# Antibody mutations against a bacterial glyoxalase/fosfomycin resistance/dioxygenase domain-containing protein

Target: MNPKTAREAEAAEFGRKLRGFGINLIVKDVLASVNFLREVLQMKVHRDNQDFAVVQSGRTYFQLHADHTYHSNPLPSLLPQEGARGAGVELRLYEIDPDECEVRARKLDFVILKKSEDRPHGLRECYILDNDGYCWVPSRTTENKSNNS

Starting Fv, numbered sequentially along each chain: VH: EVQLLESGGGVVQPGGSLRLSCAASGFTFSENAFNWVRQAPGRGLEWVSAIYSSGDDTYYADSVKGRFTISRDNSKNTLYLQMNSLRAEDTAVYYCAKHQLVFMDPDDPENFEYWGQGTLVTVSS VL: DIVMTQSPLSLPVTPGEPASISCRSSQSLLDSYGDNALDWYLQKPGQSPQLLIYLASYRYSGVPDRFSGSGSGTDFTLKISRVEAEDVGVYYCMQVLEFPKTFGQGTRLEIK

Here is the predicted structure of the unmutated complex.
């Protein structure tokens, strides 16, 4: 077995520091998914390659993992080969302007499942599908100062 | 407040042994990686060894392989460097350092790099 | 082992003027994430080293914006836009791509 490089030792250390609740999204093309997260949702991407990405939204870290990294794991057999992933899950984001995300998503030809509107639960939100069909729901409070349109 | 305090330096004859300690406080010791770096008098910095939060994940400079052993005791929040078969060229100030983790938020203090003040090891007859 | 070569080794500077330090590696420091695995340190007189720049160009927390890092592959530069008296010390580059990690020889910055 080849010894780890210093960069590989860093990646392993990151894995050992993770605590609490986490999400790994299984994606077809990590770099395409990173593009969506950066350009539409303006998330920070700390490290990425063809196999995975470390993504931060606010104070929360989560990961993307390519399908090919799961070849010995039965979970990918539950994923559709065609059509949207993540049935039954909304990936909700708070304190992120849905109108701005919707504009950026339309510009890049991502699907808007539901356009930005005010909801009875005190949030303005929209529903955006990424390249794998995962549904992202950016939102902000409707009672922000002085009627921000 | 983060503190790293090296100890165990001193004067030793060639072929002798010393164990350096680095007592840590102010952060979660068990979740962090550490390096030993040395500096011979009037000379530049030389990386010596690293240990990661898994105590088995260890690395050494070629000049010290087989003679030095890095270890950690998470129950005592202490990093060690066991130095055997010491040579005159091992004479240096030895620093311990908490390693920055760049895969996470660089502005989070838990991911910052910190250095101790160093402890002097002199190998002379 | 990756060899790191700095120039100049001694750098006398008039306060208020810019300074530039070069670091060259014996092989590319570009990692699989597209980052250049090179850090810059300052050791002030009588002090432990302190991190200034990581991954070639990212300013470490609390470092003044007059410090900047640039370069890629094998050639890297640390720049100080206007040298202040507190910047005196020895500057080191260090590659963090492979074990063993390796430092350059150091550049001693002094006020004329």
């Amino acid at each position: 077995m080849n010894p780890k490089t210093a960069r590989e030792a860093e990646a392993a250390e990151f894995g050992r520091k993770l605590r609490g609740f986490g999400i790994n999204l299984i994606v077809k093309d990590v770099l395409a998914s990173v593009n969506f997260l950066r350009e539409v949702l303006q998330m920070k991407v700390h490290r990425d390659n063809q196999d995975f990405a470390v993504v931060q939204s606010g104070r929360t870290y989560f990961q993307l993992h390519a399908d090919h990294t799961y070849h010995s794991n039965p979970l990918p057999s539950l994923l559709p080969q065609e059509g949207a992933r993540g049935a039954g899950v909304e990936l909700r984001l708070y304190e992120i302007d849905p109108d701005e995300c919707e504009v950026r998503a339309r510009k890049l030809d991502f699907v808007i499942l539901k356009k930005s509107e005010d909801r009875p639960h005190g949030l303005r939100e929209c529903y955006i599908l990424d390249n794998d069909g995962y549904c992202w729901v950016p939102s902000r409070t409707t009672e922000n100062k002085s009627n921000n349109s | 407040e983060v503190q790293l305090l090296e100890s165990g330096g001193g004067v030793v004859q060639p072929g002798g042994s010393l164990r350096l300690s680095c007592a840590a406080s102010g952060f979660t010791f068990s979740e962090n990686a550490f390096n030993w770096v040395r500096q011979a008098p009037g000379r530049g910095l030389e990386w010596v060894s690293a240990i990661y939060s898994s105590g088995d994940d260890t690395y050494y400079a070629d000049s010290v392989k087989g003679r030095f052993t890095i270890s950690r005791d998470n129950s005592k929040n202490t990093l060690y460097l066991q130095m055997n078969s010491l040579r005159a060229e091992d004479t240096a100030v030895y620093y311990c350092a908490k390693h920055q983790l760049v895969f996470m938020d660089p502005d989070d203090p838990e991911n910052f790099e910190y250095w101790g003040q160093g402890t002097l090891v002199t190998v002379s007859s | 082992d990756i060899v790191m070569t700095q120039s100049p080794l001694s750098l006398p500077v008039t306060p208020g003027e810019p300074a530039s330090i070069s670091c060259r590696s014996s092989q590319s420091l570009l990692d699989s994430y597209g980052d250049n695995a090179l850090d810059w340190y300052l050791q002030k007189p009588g002090q432990s080293p302190q991190l200034l720049i990581y991954l070639a160009s990212y300013r470490y927390s609390g470092v003044p914006d007059r410090f900047s890092g640039s370069g890629s592959g094998t050639d890297f530069t640390l720049k100080i836009s206007r040298v202040e008296a507190e910047d005196v010390g020895v500057y080191y580059c260090m590659q963090v791509l492979e074990f063993p990690k390796t430092f350059g020889q150091g550049t001693r910055l002094e006020i004329k």

All structures and binding outcomes here were predicted, not measured.

## VH asparagine 111 to tyrosine

In predicted binding, this mutant fell far below the baseline. Asn111 in CDR-H3 had only grazed target Lys17, yet with tyrosine the antibody could not be placed reliably. That slight contact did not explain the loss.

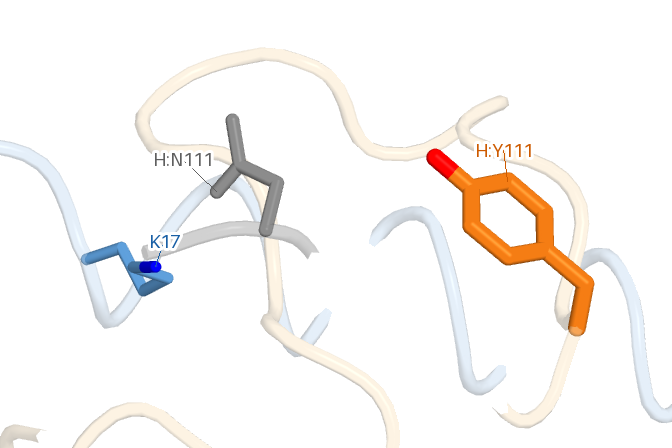
VH asparagine 111 to tyrosine on the earlier pose, with the old side chain gray, the new orange and target Lys17 blue. These views use one predicted model apiece and draw its polar contacts as dashes; the description keeps to bonds found in a majority of the models.

## VH aspartate 57 to glutamate and methionine 104 to alanine

The pair was flagged as probably leaving affinity unchanged. Glu57 in CDR-H2 kept the salt bridges to target Lys4 and Arg16. Ala104 in CDR-H3 still met target Phe14 but lost Lys17 and Tyr61, perhaps offset by new contacts to Arg7 elsewhere.

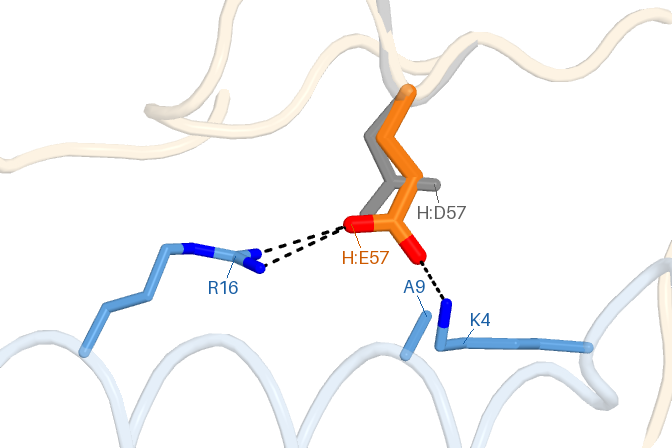
VH aspartate 57 to glutamate, with target Lys4, Ala9 and Arg16.

## VH serine 53 to alanine; VL aspartate 31 to proline and glutamate 98 to aspartate

These mutations greatly loosened predicted binding, leaving no dependable pose. VH Ser53 had hydrogen-bonded to target Glu13 and Arg16, VL Asp31 had paired with Arg7, and VL Glu98 had brushed Ala6. Removing the hydroxyl or stiffening CDR-L1 could have contributed.

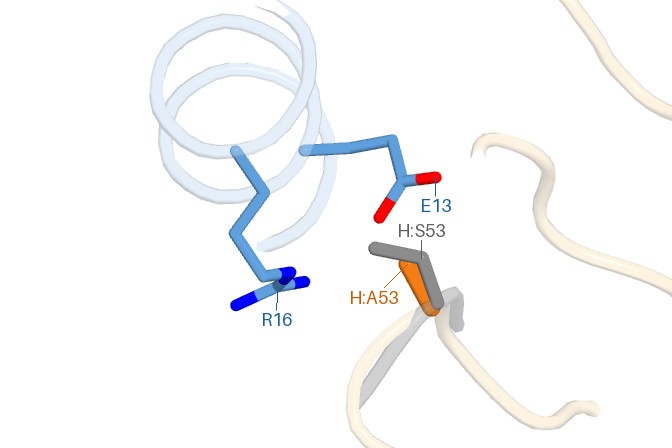
VH serine 53 to alanine on the earlier pose, with target Glu13 and Arg16.

## VH serine 53 to glycine and phenylalanine 103 to proline; VL tyrosine 33 to phenylalanine

In the model, this combination disfavored binding. VH Gly53 kept only the backbone bond to target Glu13. VH Pro103 retained Phe14 but traded Glu10, Ala11 and Arg47 for Val54 and Tyr61. VL Phe33 moved from Arg47, Asp48 and Phe52 to Arg7 and Ala11, suggesting a less favorable seating overall.

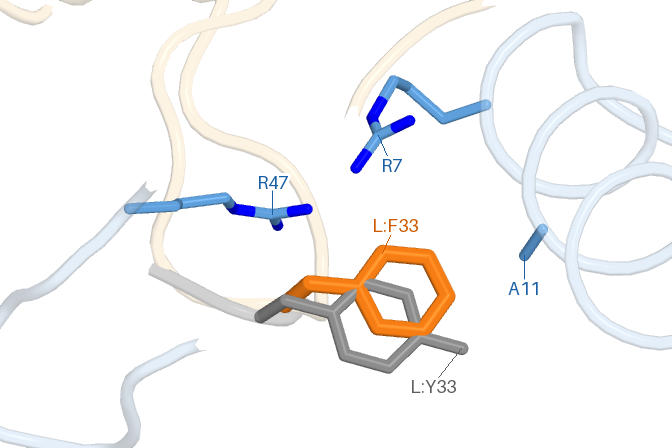
VL tyrosine 33 to phenylalanine, with target Arg7, Ala11 and Arg47.

## VH leucine 101 to proline, phenylalanine 103 to asparagine and asparagine 111 to glycine

These CDR-H3 mutations seemed to hurt predicted binding, and the pose became uncertain. Leu101 and Phe103 had both covered target Glu10 and Phe14. Lost nonpolar surface or altered loop shape may have been responsible.

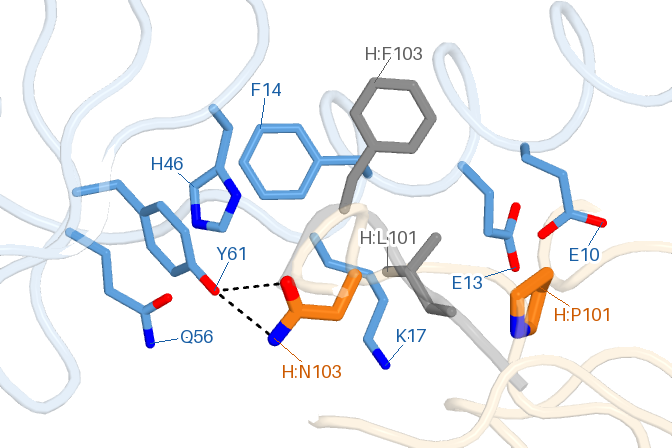
VH phenylalanine 103 to asparagine and leucine 101 to proline, with target Glu10, Glu13, Phe14, Lys17 and neighbors.

## VL aspartate 31 to tyrosine

The computed result was a probable wash. Tyr31 in CDR-L1 gave up the salt bridge to target Arg7 but still lay against it. Aromatic rings can pair well with arginine, which may have compensated.

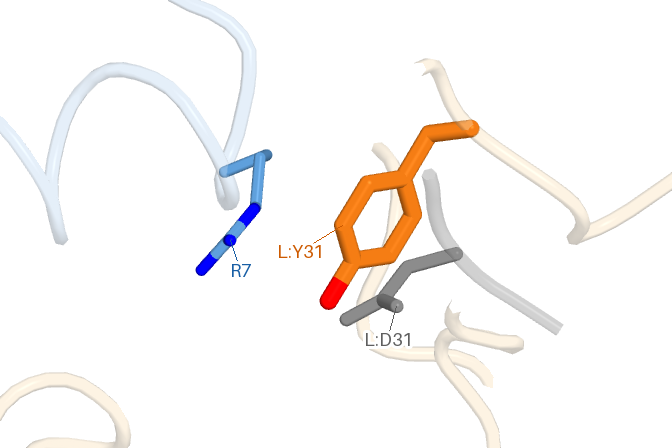
VL aspartate 31 to tyrosine, with target Arg7.

## VH serine 53 to phenylalanine, leucine 101 to phenylalanine and asparagine 111 to leucine

This mutant's predicted binding badly underperformed the baseline, with no trustworthy pose. Rings at 53 and 101 may have crowded the target helix around Glu13, although replacing Asn111 alone had already proved as disruptive.

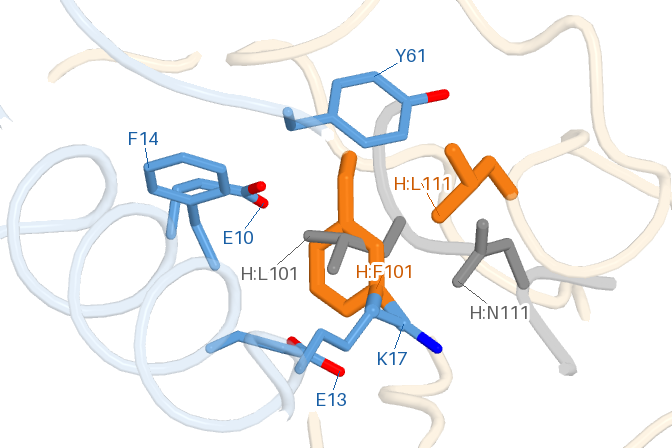
VH leucine 101 to phenylalanine and asparagine 111 to leucine, with target Glu10, Glu13, Phe14, Lys17 and Tyr61.

## VL glycine 34 to arginine

This mutation was flagged for a possible affinity gain and entered the baseline. Gly34 in CDR-L1 had made no lasting contact, whereas arginine hydrogen-bonded to target Gln50. Its long polar side chain apparently extended the interface to that loop.

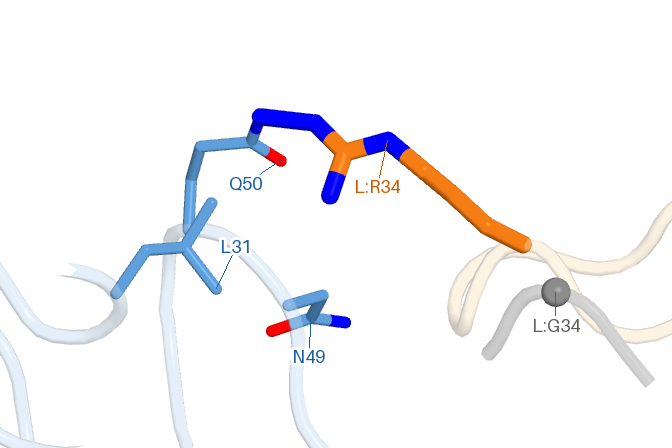
VL glycine 34 to arginine, with target Leu31, Asn49 and Gln50.

## VH glutamate 31 to glutamine and aspartate 105 to threonine; VL arginine 34 to tyrosine

Together these loosened modelled binding. VH Gln31 in CDR-H1 lost the salt bridge to target Arg19, and VH Thr105 lost the backbone bond to Tyr61. VL Tyr34 rested against Asp51 instead of bonding to Gln50. New polar contacts elsewhere apparently did not compensate.

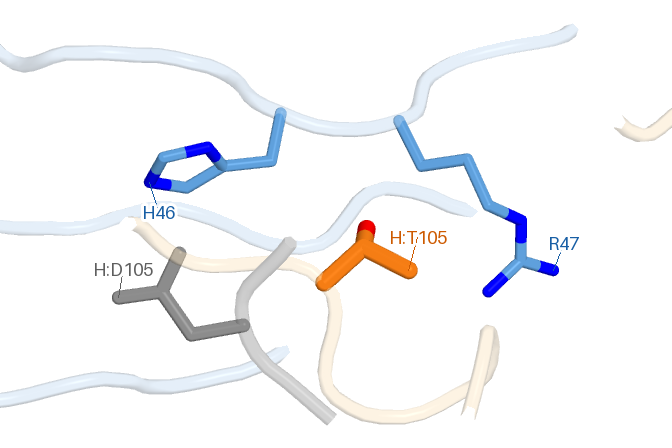
VH aspartate 105 to threonine, with target His46 and Arg47.

## VL tyrosine 58 to asparagine and glutamate 98 to methionine

This pair favored predicted binding and was carried forward. Asn58 in CDR-L2 just reached target Arg47, where tyrosine had made no stable contact. Met98 in CDR-L3 settled against Thr5, plausibly adding nonpolar contact, while VL Asp35 gained a salt bridge to Arg7. Neither mutation was tested alone.

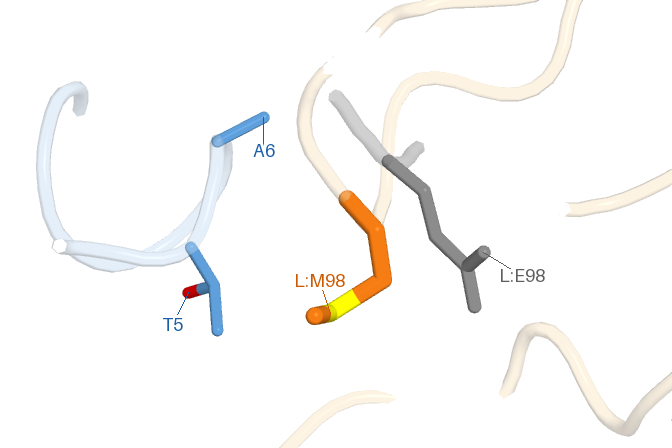
VL glutamate 98 to methionine, with target Thr5 and Ala6.

## VH proline 106 to threonine; VL phenylalanine 99 to valine

These mutations seemed to hurt predicted binding severely. VH Thr106, like proline, only skimmed target His46. VL Phe99 had spanned Thr5, Ala6 and Ala9, but valine reached only Ala6. Lost coverage was a plausible cause, as was a more flexible CDR-H3.

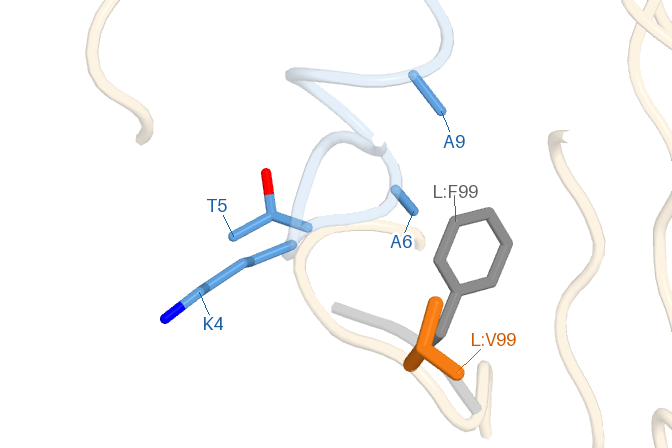
VL phenylalanine 99 to valine, with target Lys4, Thr5, Ala6 and Ala9.

## VH aspartate 57 to glutamate, leucine 101 to aspartate and phenylalanine 112 to lysine

The model indicated a probable improvement, and all three joined the baseline. Asp101 gave up leucine's packing with target Glu10 and Glu13 but kept Phe14 and formed a salt bridge with Lys17, a plausible source of the gain. Glu57 preserved its bridges, and position 112 stayed out of steady contact. VH Ala33 and Tyr52 also gained hydrogen bonds to Glu13 and Glu10, respectively.

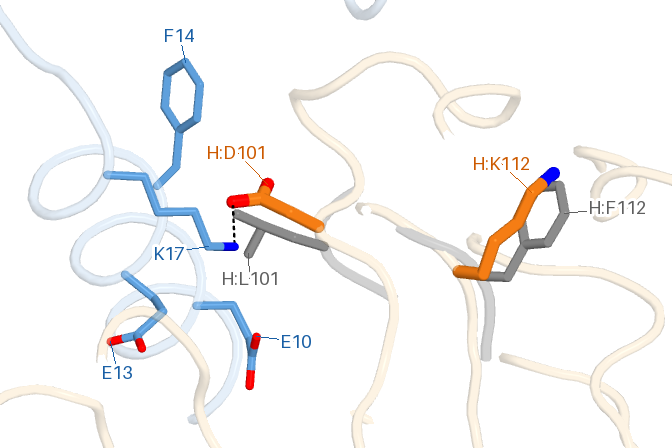
VH leucine 101 to aspartate and phenylalanine 112 to lysine, with target Glu10, Glu13, Phe14 and Lys17.

## VH glutamate 57 to aspartate; VL arginine 34 to serine and phenylalanine 99 to tyrosine

This mutant trailed the baseline by far in predicted binding. VH Asp57 kept its salt bridges, so the VL mutations were likelier causes. Arg34 had by then formed a salt bridge with target Asp51, which serine could not replace, and Tyr99 lost contact with Ala9.

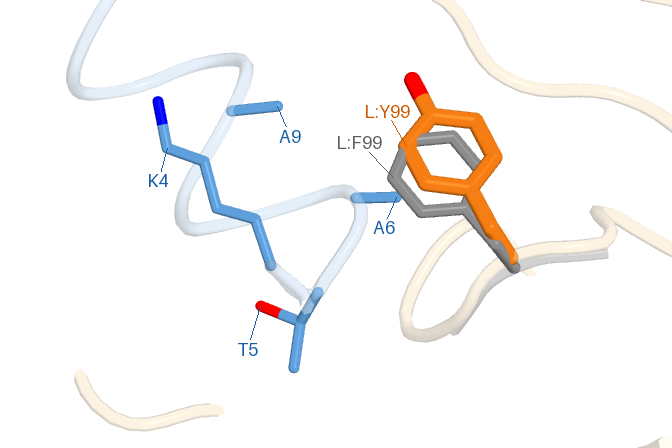
VL phenylalanine 99 to tyrosine, with target Lys4, Thr5, Ala6 and Ala9.

## VH aspartate 101 to serine and valine 102 to proline; VL aspartate 31 to glutamate

This set was flagged for a possible large affinity loss, and the baseline stood. VH Ser101 lost target Phe14 and the Lys17 salt bridge, while VH Pro102 leaned on Glu10. VL Glu31 added a bridge to Arg47, but VL Tyr33 lost its hold on Arg7, Ala11 and Asn49. The losses apparently outweighed the added charge pair.

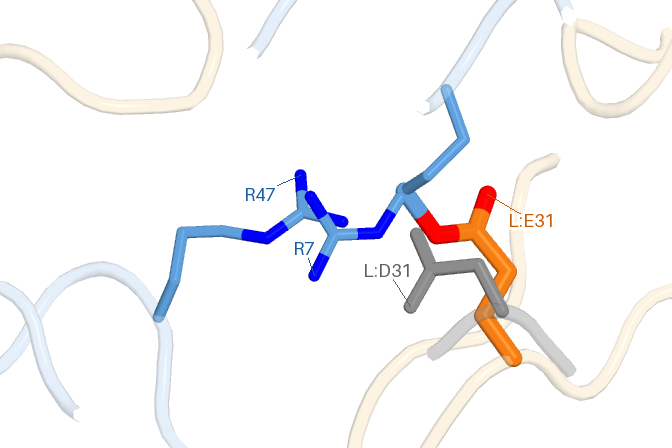
VL aspartate 31 to glutamate, with target Arg7 and Arg47.

## The final design and what the target favored

The best design carried VH Glu57, Asp101 and Lys112 with VL Arg34, Asn58 and Met98. It had a confident modelled interface and far better predicted binding than the start.

Final Fv: VH: EVQLLESGGGVVQPGGSLRLSCAASGFTFSENAFNWVRQAPGRGLEWVSAIYSSGDETYYADSVKGRFTISRDNSKNTLYLQMNSLRAEDTAVYYCAKHQDVFMDPDDPENKEYWGQGTLVTVSS VL: DIVMTQSPLSLPVTPGEPASISCRSSQSLLDSYRDNALDWYLQKPGQSPQLLIYLASNRYSGVPDRFSGSGSGTDFTLKISRVEAEDVGVYYCMQVLMFPKTFGQGTRLEIK

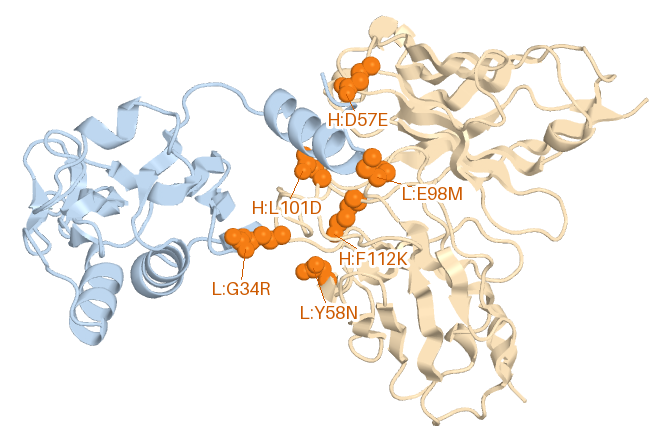
The final complex, with the target pale blue, the antibody pale orange and mutated side chains as orange spheres.

The predictions favored complementary charges along the target's N-terminal helix and nearby loops: acids at VH 31 for Arg19, VH 57 for Lys4 and Arg16, VH 101 for Lys17, and VL 35 for Arg7 and Arg47. VL 34 did best as arginine, facing the target's Gln50–Asp51 loop. VL 31 accepted aspartate or tyrosine against Arg7.

They also favored the small hydroxyl of VH Ser53 beside target Glu13, and aromatic cover from VH Phe103 over Phe14, VL Tyr33 over Arg7 and Phe52, and VL Phe99 over Thr5, Ala6 and Ala9.

Replacing VH Asn111 was disfavored despite its minimal contact. Mutants that replaced VH Ser53 or VL Phe99, or introduced proline into CDR-H3 or CDR-L1, also all fared worse in the predictions, though always alongside other mutations.